The target was thioredoxin domain-containing protein 17 from Parasitengona, possibly a single domain of it. The site lay near its C-terminus, where a short strand and a helix presented hydrophobic side chains beside an acidic tail.

Target sequence: MNEITVNSCSELNETLQQKKNEFRKIFILFTGSKDSEGNSWCPDCVKAEPVVKKTITKYSDQPSSLFVTAFVGARDVWKSAENAFRTSKDYRVRCVPTILKYGTSLRLEENQCADESLLEMLLEEE

Starting minibinder, 89 residues: GFKKLIKKIKKAAKKLKKRVGNSARLRRIKRYFRKQKRELKKLTKENGLGIDESDKADPEVRAKFDALYNVFAFILMMIQEYELELKNQ

Predicted starting complex, target first:
């Protein structure tokens, strides 16, 4: 499946506007931003990363699917009630990591994002 | 508990079958459900517990039951999402 990284809610909105008619399925991972050394402030995000990468690789031959990684900011930016990912009525992100299937009610949150069975059930092509 | 959630999944799957028959999507959901039922049976046997006795397990085993419960809950959400899509077509 195709992968894109975005670093703001505005960039996410633009990306989805451009891509929504190109892909049959769009998944979005909301995750803590990394510092300049590549370190994450989010322990659950760190635990999820290798399992998510493994699952994407397993389903890499899905040309009609897009996986977007959205960095929500540093810890203090994320903790703000005014963070755009939190206030967005389209995403309504409450915790990180969160993976949602865009346009549906299906999402995985926190430690669920490190569960291989849940990730396969979410990402497997119908 | 597990008994209640499994009953709810069975009821929801039967209702969905009336509308879509044995669609490929429903067969896939049922395949996941059967797999997780086998995993629950294995976990209970390995630990000498009933399916709703996970509160009696030590924290490590209890975490395994909690993870499995989340998988069953997600299966129900997959059925509910399918129902919603049919309602909106």

Nothing here was measured: all structures and effects were predicted. Residues numbered above 100 belong to the target, and the rest to the binder. The parent sequence in each round was the best design up to that point.

## Round 1

Per the model, valine in place of Arg28 and leucine in place of Tyr32 probably impaired recognition severely. On binder helix 2, Arg28 had rested against Glu124 and Glu126, while Tyr32 touched Met121 and hydrogen-bonded to Glu124. The variant could not be placed reliably, perhaps because neither aliphatic side chain suited the acidic tail.

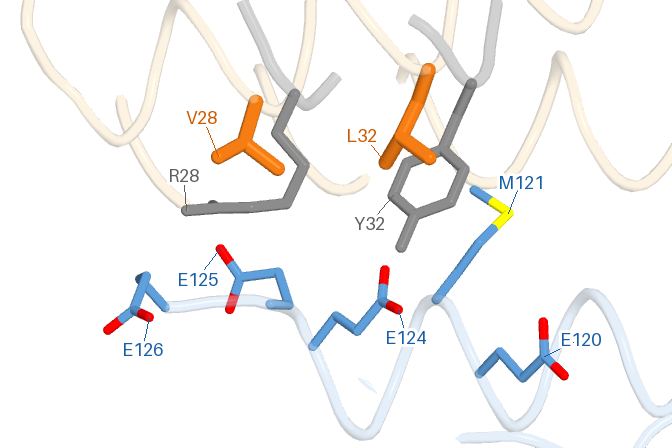
Leucine in place of Tyr32 and valine in place of Arg28 near target Met121, Glu124 and Glu126, with old side chains gray, new ones orange and target residues blue. The close-ups each come from a single predicted structure, whose polar contacts are dashed; only those that persist from model to model count as bonds in the text.

## Round 2

Asparagine in place of Arg28, with alanine in place of Glu81, was predicted to bind far worse than the parent sequence. Asn28 made no lasting contact. On helix 3, Glu81 had touched Thr104 and Leu106 and hydrogen-bonded to Ser105, including its backbone; alanine kept only Leu106. A new salt bridge from Arg25 to Glu125 apparently could not compensate.

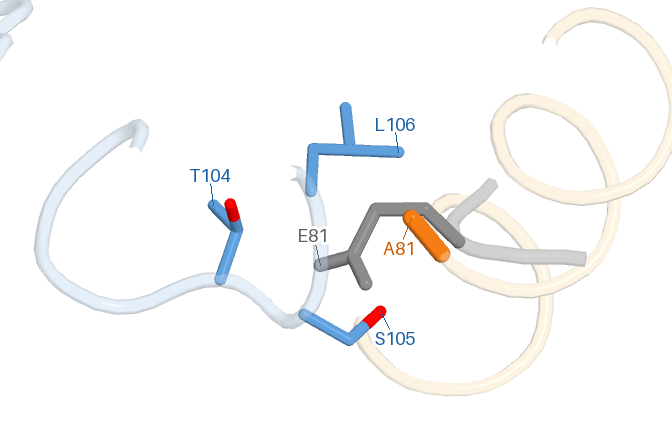
Alanine in place of Glu81, with target Thr104, Ser105 and Leu106.

## Round 3

On this prediction, phenylalanine in place of Arg25 and histidine in place of Tyr32 made binding stronger. Phe25 stayed against Glu126 without arginine's salt bridge, and His32 preserved the Met121 contact and Glu124 hydrogen bond. Val71 gained Ser117 and Met78 gained Leu106, suggesting that helix 3 sat more snugly. This became the parent sequence.

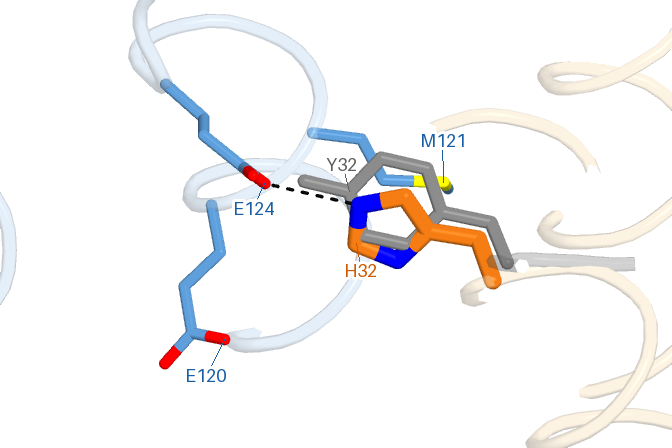
Histidine in place of Tyr32, with target Glu120, Met121 and Glu124.

## Round 4

Tyrosine in place of Asn70 and leucine in place of Glu85 left predicted binding about level with the parent sequence. The ring settled against Gln112 and Leu118, which asparagine had only grazed. However, Leu85 lost a faint contact with Thr104, and Val71 lost Ser117 and Met121. These effects may have cancelled, and neither replacement was kept.

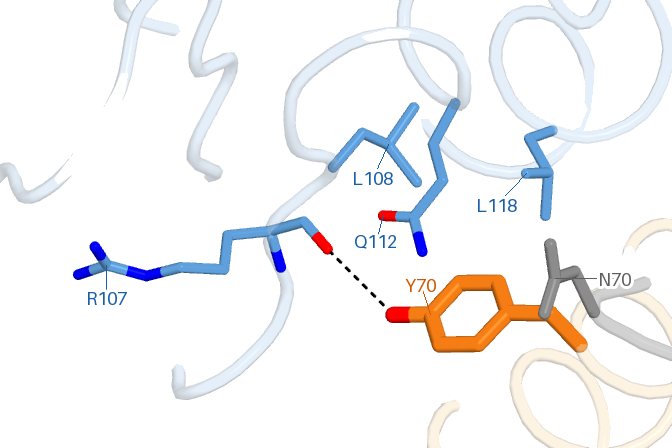
Tyrosine in place of Asn70, with target Leu108, Gln112 and Leu118.

## Round 5

In this binder, tyrosine in place of Phe25 and leucine in place of Phe74 sharply reduced predicted binding. Tyr25 still met Glu126. Phe74 had nestled among Leu106, Leu108, Leu118, Met121 and Leu122, whereas leucine reached only Leu118 and Met121. An underfilled hydrophobic patch was the likeliest explanation, although Arg28 also moved its salt bridge from Glu126 to Glu124.

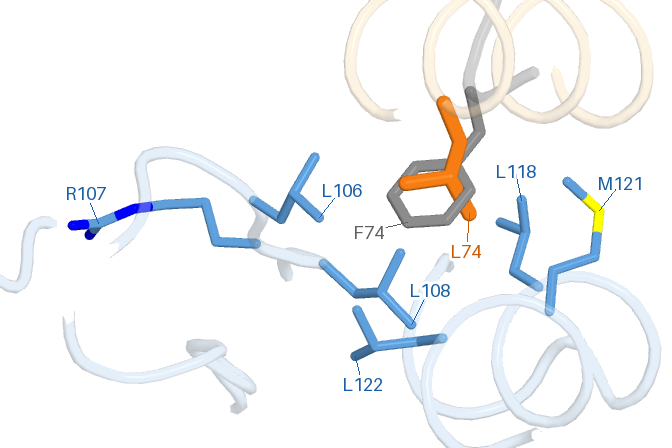
Leucine in place of Phe74, with target Leu106, Leu108, Leu118, Met121 and Leu122.

## Round 6

Relative to the parent sequence, tyrosine in place of Phe74 and phenylalanine in place of Tyr82 made the modelled interaction much weaker. Tyr74 kept the same neighbours, but may have paid to bury a hydroxyl among them. Phe82 gave up a marginal contact with Glu126, and Met78 lost Leu106.

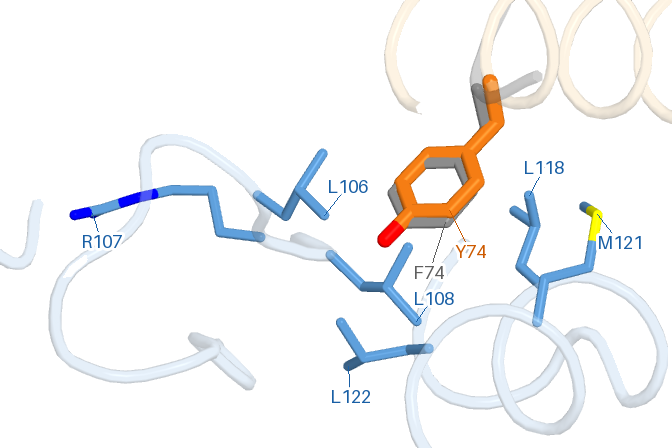
Tyrosine in place of Phe74, with target Leu106, Leu108, Leu118, Met121 and Leu122.

## Round 7

Per the model, phenylalanine in place of Asn70 and glutamine in place of Glu85 probably enhanced recognition. Phe70 lay against Gln112 and Leu118, Gln85 brushed Gly103 and Thr104, and Val71 lost Ser117 and Met121. The contacts resembled those of round 4, so they did not show whether the missing hydroxyl or the glutamine made the difference. Both replacements entered the parent sequence.

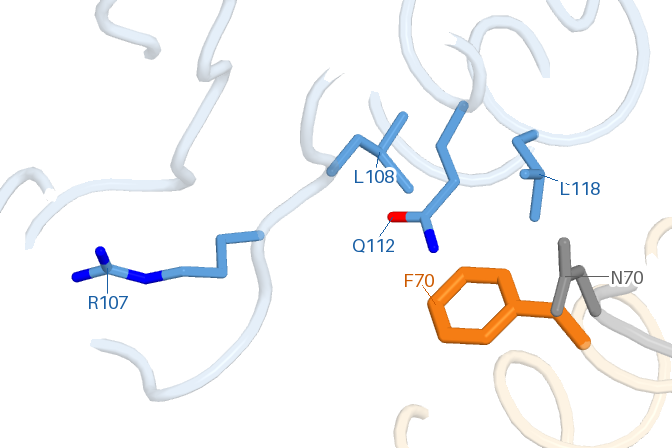
Phenylalanine in place of Asn70, with target Leu108, Gln112 and Leu118.

## Round 8

Histidine in place of Arg28, with leucine in place of Glu81, came out far worse in the prediction, with no dependable binding arrangement. In the parent sequence, Arg28 hydrogen-bonded to the Met121 backbone and formed a salt bridge with Glu126. Histidine, shorter and mostly neutral, was probably a poor substitute, and leucine's side chain could not hydrogen-bond to Ser105.

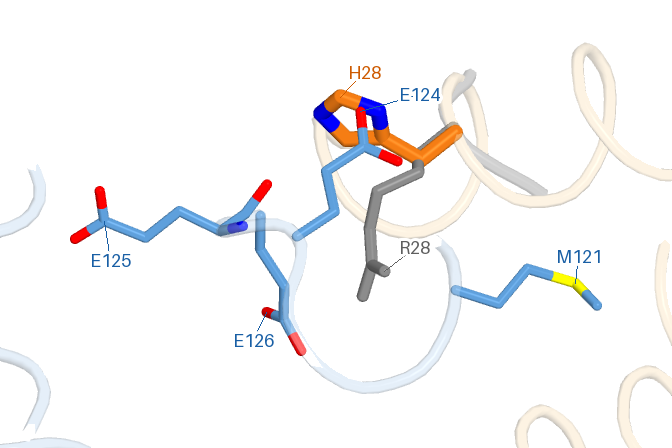
Histidine in place of Arg28, overlaid on the earlier design's pose, with target Met121, Glu124 and Glu126.

## Round 9

On this prediction, tyrosine in place of Arg28 and leucine in place of Ile75 made binding much weaker. Tyr28 retained the hydrogen bond to the Met121 backbone and still touched Glu124 and Glu126, while Leu75 still touched Met121. The salt bridge to Glu126 disappeared, pointing to a need for positive charge, though the altered branching at 75 may also have mattered.

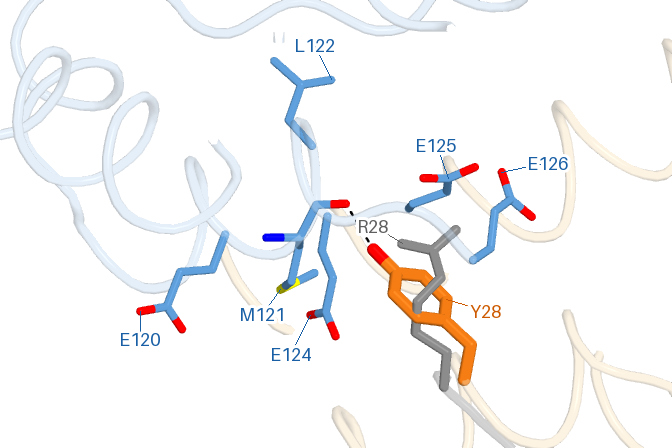
Tyrosine in place of Arg28, with target Met121, Glu124 and Glu126.

## Round 10

Leucine in place of Phe70 and serine in place of Glu81 gave what was probably a far looser complex in the model. Leu70 only skimmed Gln112 and Leu118. Ser81 kept Leu106 but lost Thr104 and the hydrogen bonds to Ser105, presumably because it was too short despite being polar.

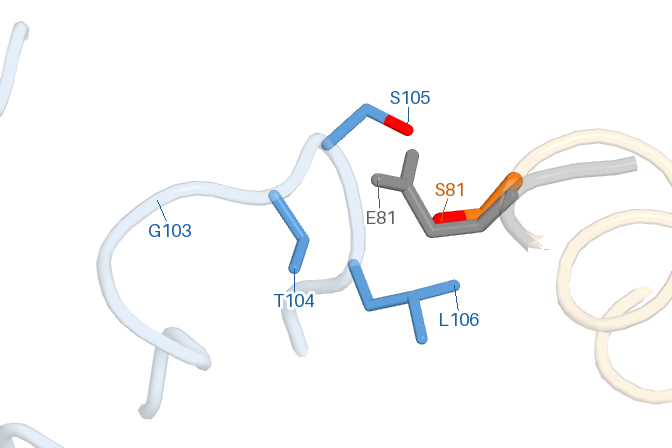
Serine in place of Glu81, with target Thr104, Ser105 and Leu106.

## Round 11

In this binder, isoleucine in place of Val71 and proline in place of Glu81 greatly reduced predicted binding. Ile71 simply kept the Leu118 contact. Pro81 held no stable contact and may have distorted helix 3. Helix 2 also seemed to shift: Phe25 and Lys35 found new partners, but Arg28 lost its bonds to Met121 and Glu126.

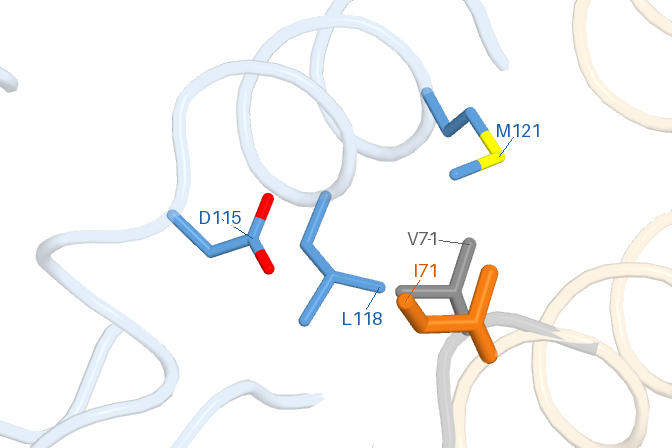
Isoleucine in place of Val71, with target Asp115, Leu118 and Met121.

## Round 12

Relative to the parent sequence, glycine in place of Ala24 and arginine in place of Ile75 made the computed interaction far weaker. Gly24 lost a light contact with Glu126 and may have loosened helix 2. Arg75 still touched Met121, bringing charge to a nonpolar surface without gaining a salt bridge. Arg28 traded its bonds to Met121 and Glu126 for Glu124 and the Glu125 backbone.

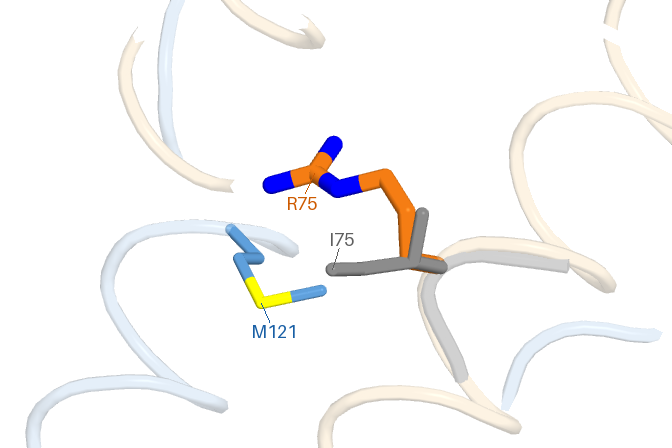
Arginine in place of Ile75, with target Met121.

## Round 13

Per the model, glutamate in place of both Met78 and Tyr82 probably impaired recognition badly, and no trustworthy complex emerged. Met78 had covered Leu106 and Met121, and Tyr82 had leaned on Glu126. One carboxylate would have faced hydrophobic side chains and the other a like charge, so either could have been responsible.

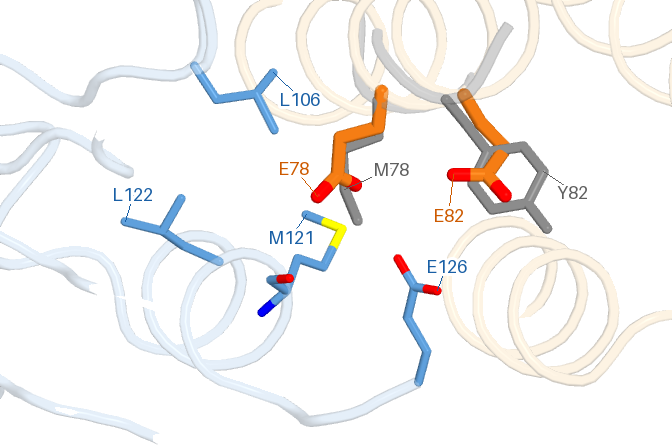
Glutamate in place of Met78 and Tyr82, overlaid on the earlier design's pose, with target Leu106, Met121, Leu122 and Glu126.

## Round 14

Leucine in place of Phe74, with glutamine in place of Glu81, was predicted to be far worse and left the binder's placement uncertain. Leucine had covered less of the hydrophobic patch in round 5, so this result could not establish whether glutamine alone could maintain the Ser105 hydrogen bonds.

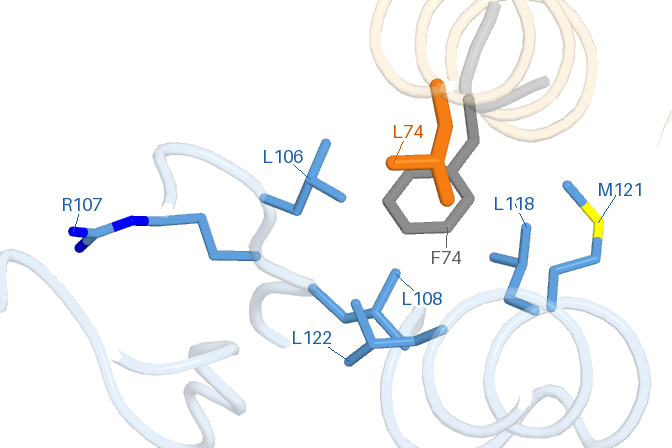
Leucine in place of Phe74, with target Leu106, Leu108, Leu118, Met121 and Leu122.

## Round 15

On this prediction, lysine in place of Arg28 and arginine in place of Val71 made binding stronger. Lys28 kept the Glu126 salt bridge and hydrogen-bonded to the backbones of Met121 and Glu124. Where valine had touched only Leu118, Arg71 stretched along Ser117, Leu118 and Met121 and formed a salt bridge with Asp115. His32 also gained Glu120, and Gln36 gained Met121. Long, positive side chains appeared to suit both spots, and the pair was carried forward.

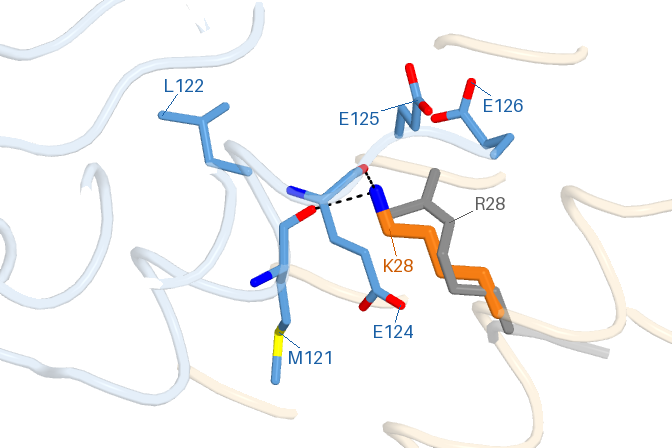
Lysine in place of Arg28, with target Met121, Glu124 and Glu126.

## Round 16

Lysine in place of Arg31 and isoleucine in place of Phe70 were probably indistinguishable from the parent sequence in modelled binding. Lys31 preserved the salt bridge to Glu124, and Ile70 still covered Gln112 and Leu118, suggesting that a ring was not essential there. The parent sequence stayed unchanged.

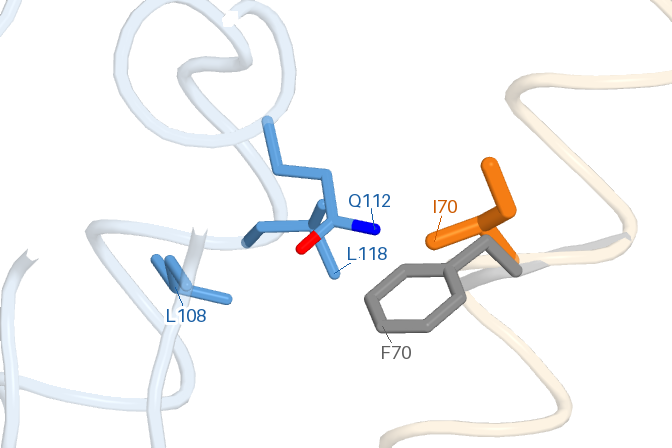
Isoleucine in place of Phe70, with target Leu108, Gln112 and Leu118.

## The best design

The round 15 design was best overall, with a confidently modelled interface and far better predicted binding than the start. It carried Phe25, Lys28, His32, Phe70, Arg71 and Gln85.

Final sequence: GFKKLIKKIKKAAKKLKKRVGNSAFLRKIKRHFRKQKRELKKLTKENGLGIDESDKADPEVRAKFDALYFRFAFILMMIQEYELQLKNQ

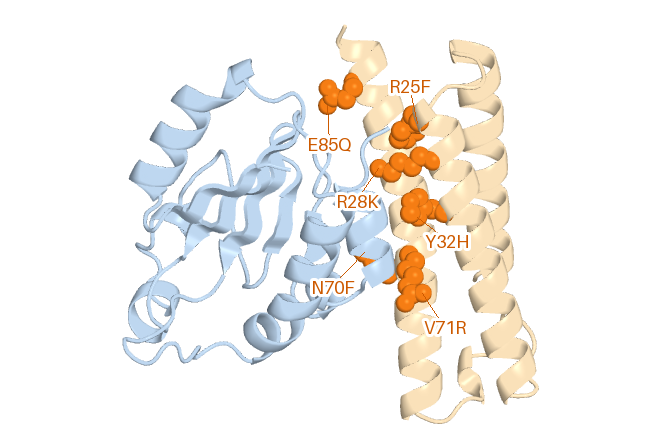
The final complex, with the target pale blue, the binder pale orange and side chains that differ from the start as orange spheres.

## What the target wanted

Replacements always came in pairs, so individual preferences remained inferences. On helix 3, the predictions favored Phe74 in the hydrophobic patch, with Ile75 and Met78 against Met121 and phenylalanine or isoleucine at 70 against Leu118. Glu81 secured one edge at Ser105, and Arg71 the other at Asp115.

On helix 2, they favored lysine or arginine at 28 and 31 facing the acidic tail, Lys35 paired with Glu120, a hydrogen-bonding ring such as His32 beside Met121 and Glu124, and Phe25 against Glu126.

The choices to avoid, on these predictions, were a neutral residue at 28, a smaller or hydroxyl-bearing side chain at 74, any tested departure from Glu81, charge at 75 or 78, acid near Glu126, and glycine or proline within the contacting helices.